# Nanobody design against a ribbon-helix-helix domain-containing protein

Alphaproteobacterial target: MTETPVHSNSSITKRSIYISGHRTSISLETAFWIKLKEICTDKGVSINECITQIDNRRIHKSEPNLSSAIRVFILNYIQKNNLSK

Starting nanobody, numbered sequentially: QVQLQESGGGLVQAGGSLKLSCTASGLISSIDAMGWFRQIARKKREFVASIASRNGRTNYLDSVKGRFIISRDDAKNTLYLQMNSLKPEDTAVYYCAADVFLFILTKASDDNYWGQGTQVTVSS

Co-folded model of the target and the binder:
Amino acid sequence: MTETPVHSNSSITKRSIYISGHRTSISLETAFWIKLKEICTDKGVSINECITQIDNRRIHKSEPNLSSAIRVFILNYIQKNNLSK
Amino acid sequence: QVQLQESGGGLVQAGGSLKLSCTASGLISSIDAMGWFRQIARKKREFVASIASRNGRTNYLDSVKGRFIISRDDAKNTLYLQMNSLKPEDTAVYYCAADVFLFILTKASDDNYWGQGTQVTVSS
Repeated sequence: MTETPVHSNSSITKRSIYISGHRTSISLETAFWIKLKEICTDKGVSINECITQIDNRRIHKSEPNLSSAIRVFILNYIQKNNLSK
Repeated sequence: QVQLQESGGGLVQAGGSLKLSCTASGLISSIDAMGWFRQIARKKREFVASIASRNGRTNYLDSVKGRFIISRDDAKNTLYLQMNSLKPEDTAVYYCAADVFLFILTKASDDNYWGQGTQVTVSS
């Protein structure tokens, strides 16, 4: 019994990305990954650049891991869009 | 919510200079990047220059590099664009923009905040 539903929005995928001159790993649910790609496309930035920006914002040592910061970024983005447009 | 107000546009001879200003108000602590875009008649808004609030990193449209200088006065919450060596092709409505999500602002997006624009006209 090794597989949940394939392509579930809640499925977590670990992804290796290159940011700030080094490789790092993020684990994101499919729904968050899809939304992140949509945001990046709308703003005309690559996924790696968008994640680099989010990582730079959390440079202060009180931040949790990068995956958590990405989820919060997406939540804030969605909340602004629901209220403004 | 962020409000932006441009000023400083006008008519200038080719080779001349103008300095545009954009004052931000409202939730200004949420601004991650500010920039200038321009709209030349009946075309899409074109990126001109931007500056990140956190580290002051700038980006410029290639055709304005060395002629335009973006800067910001944090105490006055004011963004500037010093435009030197102006050419007739720089004639446009110039818009101030702010992004509250990313420190790079190089593409116009509906989720940006925008000013009303200021006209710059460069005569031959």

All structures and outcomes here come from computational prediction and may differ from real binding.

## Variant 1

R54->I/I104->Y left predicted binding essentially unchanged, so the starting design remained the current lead. In the binder's CDR2, position 54 traded a hydrogen bond to the target's N56 backbone for packing on H60. In CDR3, position 104 exchanged packing on target E49 and Q53 for packing on V45 and a backbone hydrogen bond to Q53. Binder F101 also lost contact with target K43.

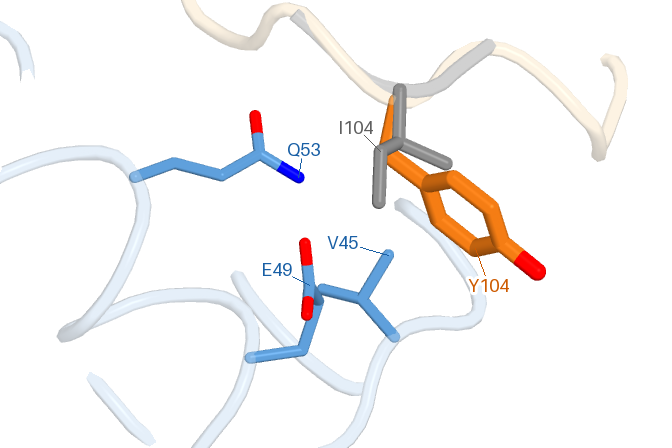
I104->Y near target V45, E49 and Q53, with the old side chain gray, the new one orange and target residues blue. Throughout, dashed lines are the polar contacts of just the one model drawn; the text follows the consensus of the predictions, so the two can differ.

## Variant 2

R54->D/D111->Y produced a predicted loss, and the variant could not be placed reliably. Binder D111, in CDR3, had packed against target Y77 and hydrogen-bonded to it. A bulky tyrosine may not have fitted there, although the charge reversal at binder position 54 could also have been responsible.

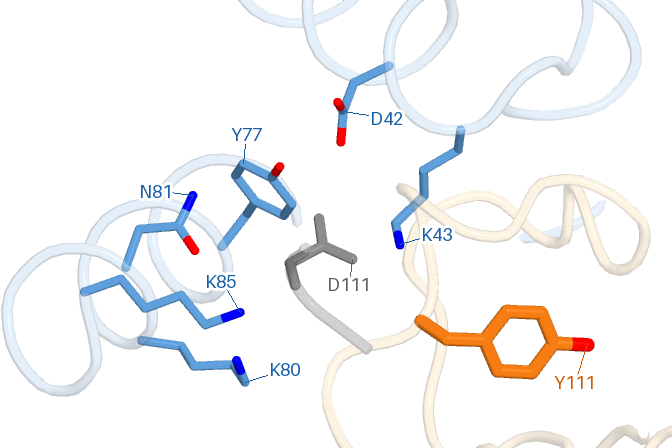
D111->Y overlaid on the earlier pose, with target D42, K43, Y77, K80, N81 and K85.

## Variant 3

F101->W/F103->E brought a predicted gain and became the current lead. The tryptophan in CDR3 kept phenylalanine's packing on target K43, F73, Y77 and K80 and its backbone hydrogen bond to R57, while also reaching N76. Binder position 103 gave up its contacts with target Q53 and R57, apart from grazing Q53. Broader coverage by the larger ring was a plausible cause, but neither mutation was isolated.

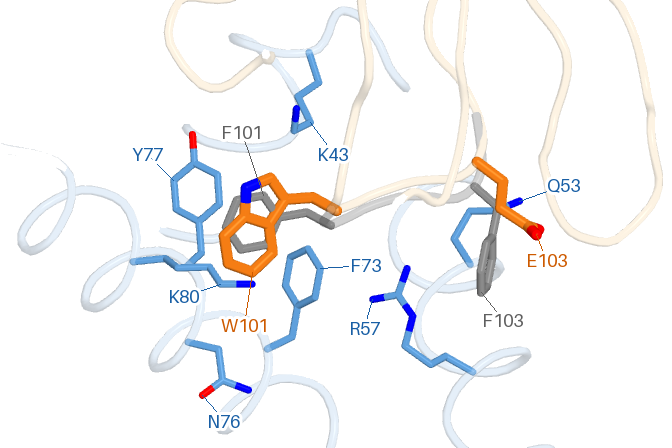
F101->W/F103->E with target K43, Q53, R57, F73, N76, Y77 and K80.

## Variant 4

V100->E gave a predicted gain and was carried forward. This CDR3 valine had made no consistent contact, whereas glutamate formed a salt bridge with target K80. As the only mutation, it earned the credit, probably by bringing a negative charge within reach of the lysine.

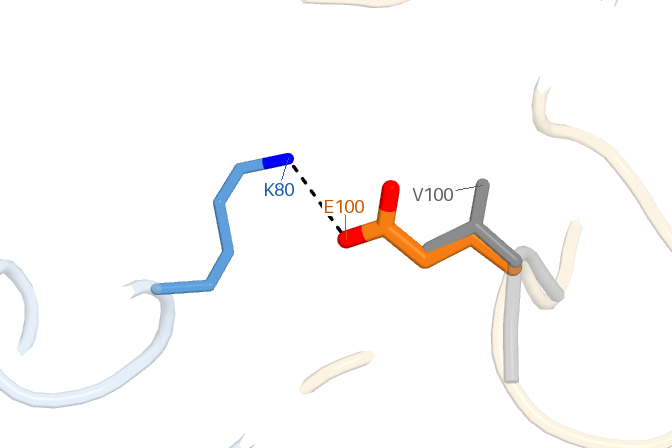
V100->E beside target K80.

## Variant 5

R57->N/L102->W/I104->Y caused a large predicted loss, with no dependable pose. The binder's own R57, in CDR2, had made no lasting contact, but its L102 had nestled among target K43, V45, C50 and Q53. Tryptophan may have been too large for that site. Y104 had been tolerated in variant 1, making it a less likely culprit.

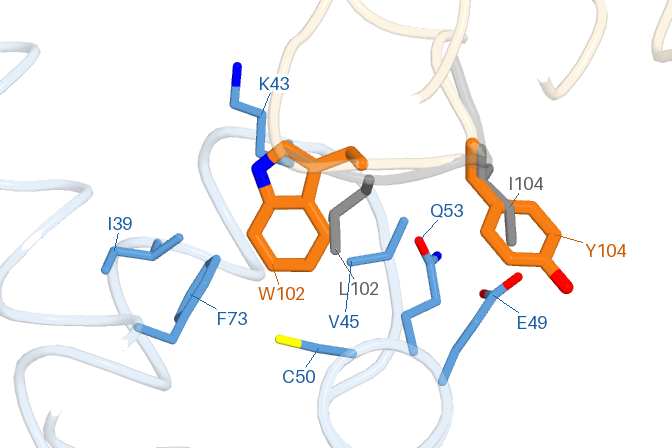
L102->W/I104->Y with target I39, K43, V45, E49, C50, Q53 and F73.

## Variant 6

With A108->Y/D111->N, the predicted loss was large and the binding position uncertain. Binder D111 had by now formed a salt bridge with target K43, which neutral asparagine could not preserve. Binder A108, in CDR3, had only brushed target D42, and a tyrosine may have crowded that spot.

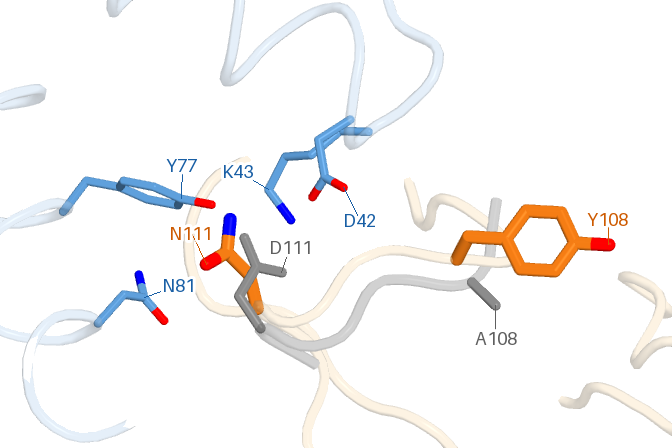
A108->Y/D111->N overlaid on the earlier pose, with target D42, K43, Y77 and N81.

## Variant 7

S53->I/Y113->W led to a predicted loss. Binder position 53, in CDR2, made no regular contact with either side chain. In CDR3, Y113 had hydrogen-bonded to target K80, while tryptophan, which lacks the hydroxyl, found no steady partner. That missing bond may have explained the result.

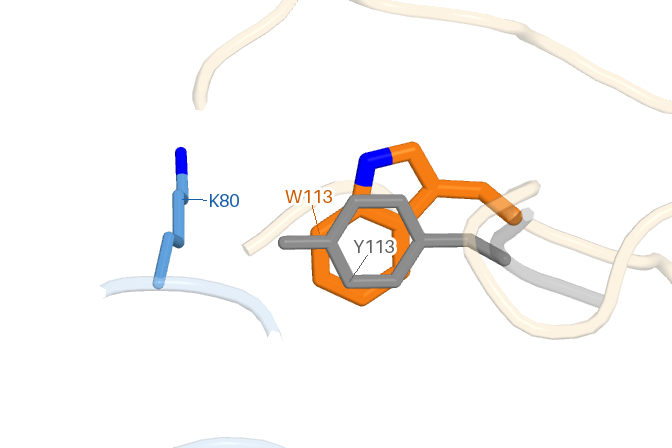
Y113->W near target K80.

## Variant 8

R54->K/D99->K/Y113->V suffered a large predicted loss and yielded no trustworthy pose. Binder R54 had scarcely reached target N56, but D99, in CDR3, had formed a salt bridge with target K43. Replacing that attraction with repulsion was a likely cause, perhaps compounded by removing the hydrogen bond from binder Y113 to target K80.

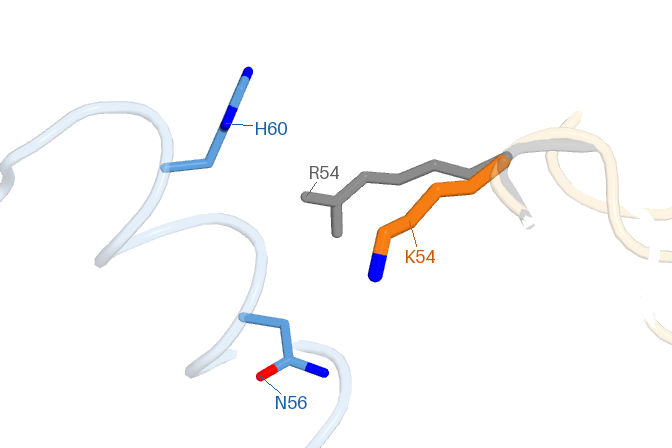
R54->K overlaid on the earlier pose, with target N56 and H60.

## Variant 9

D99->E made no appreciable predicted difference and was not kept. The longer acid retained the salt bridge to target K43 and added packing against it, while binder K107 lost contact with target G44. Charge appeared to matter more than length here.

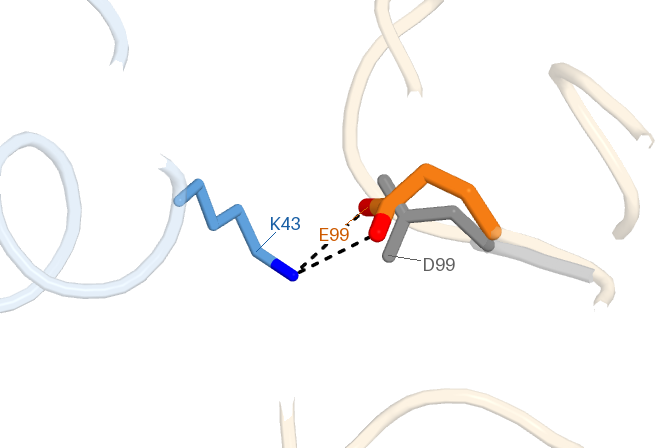
D99->E beside target K43.

## Variant 10

A predicted loss followed S53->I/W101->F. Binder position 53 again had no consistent partner. Phenylalanine at 101 still packed on target F73, Y77 and K80 but no longer on K43 or N76, suggesting that tryptophan's extra surface was useful.

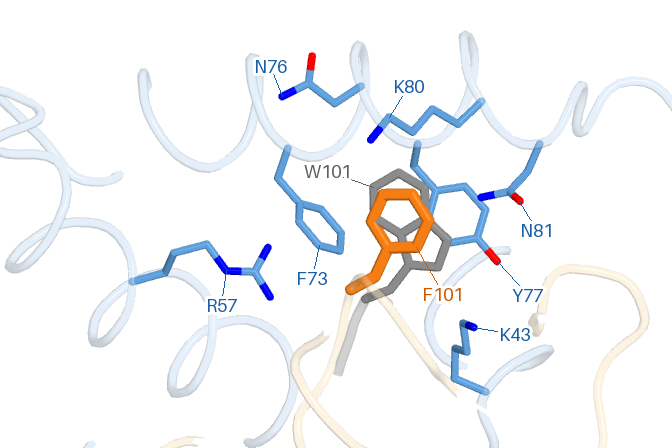
W101->F with target K43, R57, F73, N76, Y77, K80 and N81.

## Variant 11

D32->V/L102->F/I104->P delivered a large predicted gain and became the current lead. Binder F102 kept leucine's contacts with target K43, C50 and Q53, left V45, and reached the hydrophobic I39, I54 and F73. Elsewhere, contacts shrank: the CDR1 salt bridge from D32 to target R57 disappeared, P104 largely gave up isoleucine's packing on target V45 and E49, and binder K107 left target G44. Better filling of a hydrophobic pocket was the likeliest explanation, though proline may also have helped by stiffening the loop.

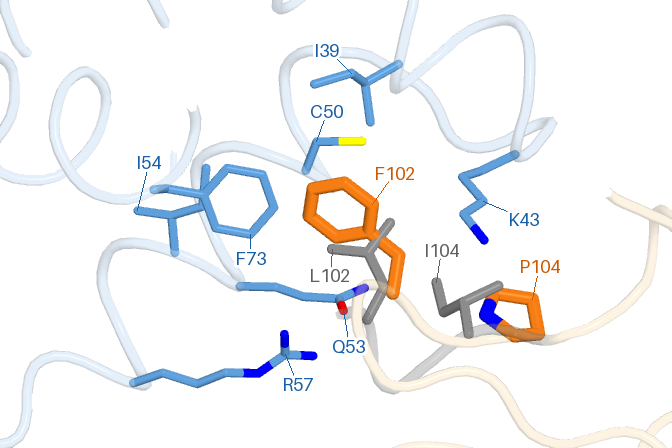
L102->F/I104->P with target I39, K43, C50, Q53, I54, R57 and F73.

## Variant 12

D99->G/D111->R resulted in a large predicted loss, without a convincing pose. Both binder aspartates had formed salt bridges with target K43. The variant removed both and introduced a positive charge, which probably repelled that lysine.

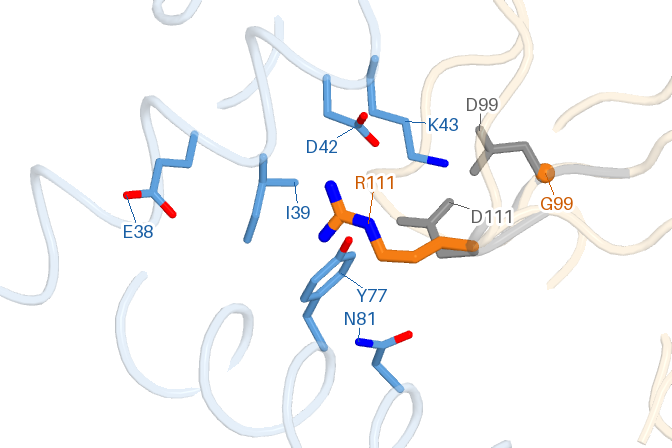
D99->G/D111->R overlaid on the earlier pose, with target E38, I39, D42, K43, Y77 and N81.

## Variant 13

V32->E/Y113->Q came out as a predicted loss. Binder E32 packed on target R57 and restored a salt bridge to it, but binder R54 now lay close to that same positive charge. Glutamine at 113 lost tyrosine's faint contact with target K80. These small costs may have outweighed the new bridge, though the contacts offered no clear explanation.

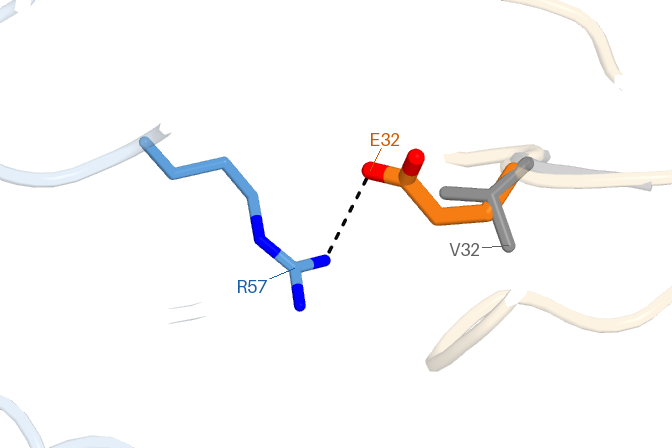
V32->E beside target R57.

## Variant 14

For F102->L/E103->L/S109->F, the result was a large predicted loss. Binder L102 regained target V45 but could not reach I39 or I54, while position 103 kept its backbone hydrogen bond to Q53. In CDR3, F109 replaced serine's hydrogen bond to target D42 with packing on D42 and K43, and binder K107 lost its hold on target T41 and K43. Both the emptier pocket and the disrupted polar contacts may have contributed.

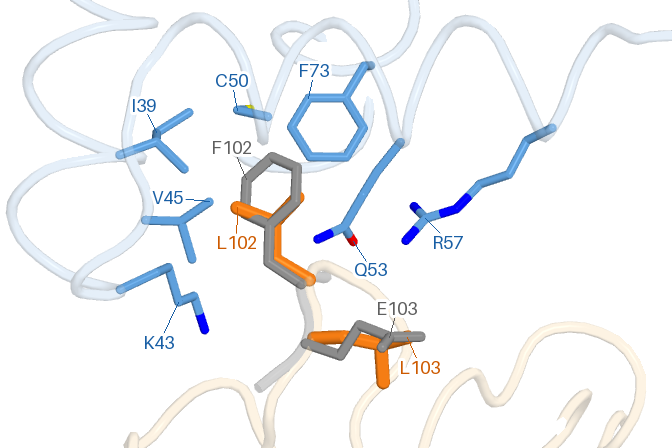
F102->L/E103->L with target I39, K43, V45, C50, Q53, R57 and F73.

## Variant 15

K107->W alone produced a large predicted loss. This CDR3 lysine had hydrogen-bonded to the target's T41 backbone and packed on D42 and K43. Tryptophan bonded to the D42 backbone instead and packed on K43 and G44, while binder F102 lost target I54 and picked up V45. A slender, positive side chain seemed better suited to this helix end, and the bulky ring may have shifted the loop.

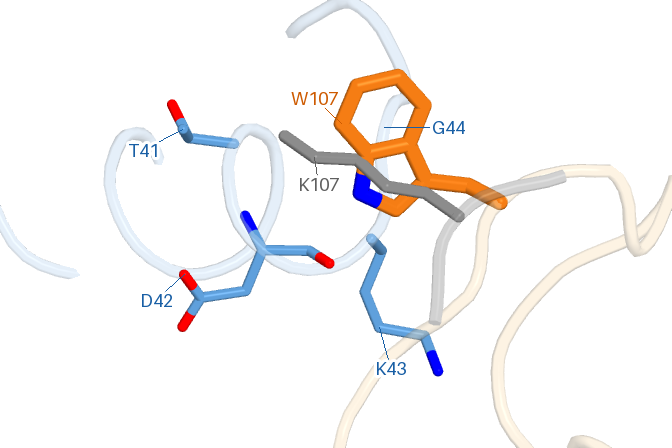
K107->W with target T41, D42, K43 and G44.

## Variant 16

S53->I was predicted to be about neutral and was not retained. Neither binder side chain engaged the target consistently. Although tested on a later lead, this suggested that the losses in variants 7 and 10 came mainly from Y113->W and W101->F.

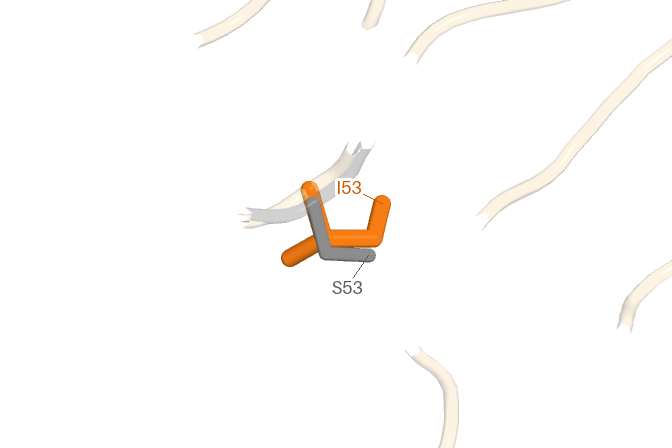
S53->I, with no target residue near enough to draw.

## What the predictions favored

Variant 11 was the best design overall, carrying D32->V/V100->E/F101->W/L102->F/F103->E/I104->P. It showed a large predicted gain over the start, with moderate confidence in the modelled interface.

Final nanobody: QVQLQESGGGLVQAGGSLKLSCTASGLISSIVAMGWFRQIARKKREFVASIASRNGRTNYLDSVKGRFIISRDDAKNTLYLQMNSLKPEDTAVYYCAADEWFEPLTKASDDNYWGQGTQVTVSS

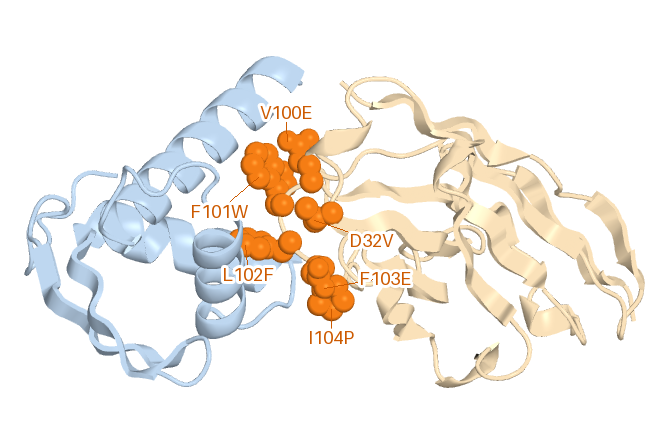
The final complex, with the target pale blue, the binder pale orange and side chains that differ from the start as orange spheres.

The predictions favored an interface carried by two CDR3 aromatics: tryptophan at 101 across target K43, F73, N76, Y77 and K80, and phenylalanine at 102 against I39, C50, I54 and F73. Around them, they favored acids facing the target's lysines, with aspartate or glutamate at 99 and aspartate at 111 for K43, and glutamate at 100 for K80. Binder K107 and S109 supplied hydrogen bonds to target T41 and D42, while position 103 bonded to Q53 through its backbone.

The clearest mutation to avoid was tryptophan at 107. Evidence from combined mutations also argued against removing or reversing the charges at 99 and 111, shrinking the ring at 101, putting leucine or tryptophan at 102, adding bulk at 108 or 109, and replacing Y113.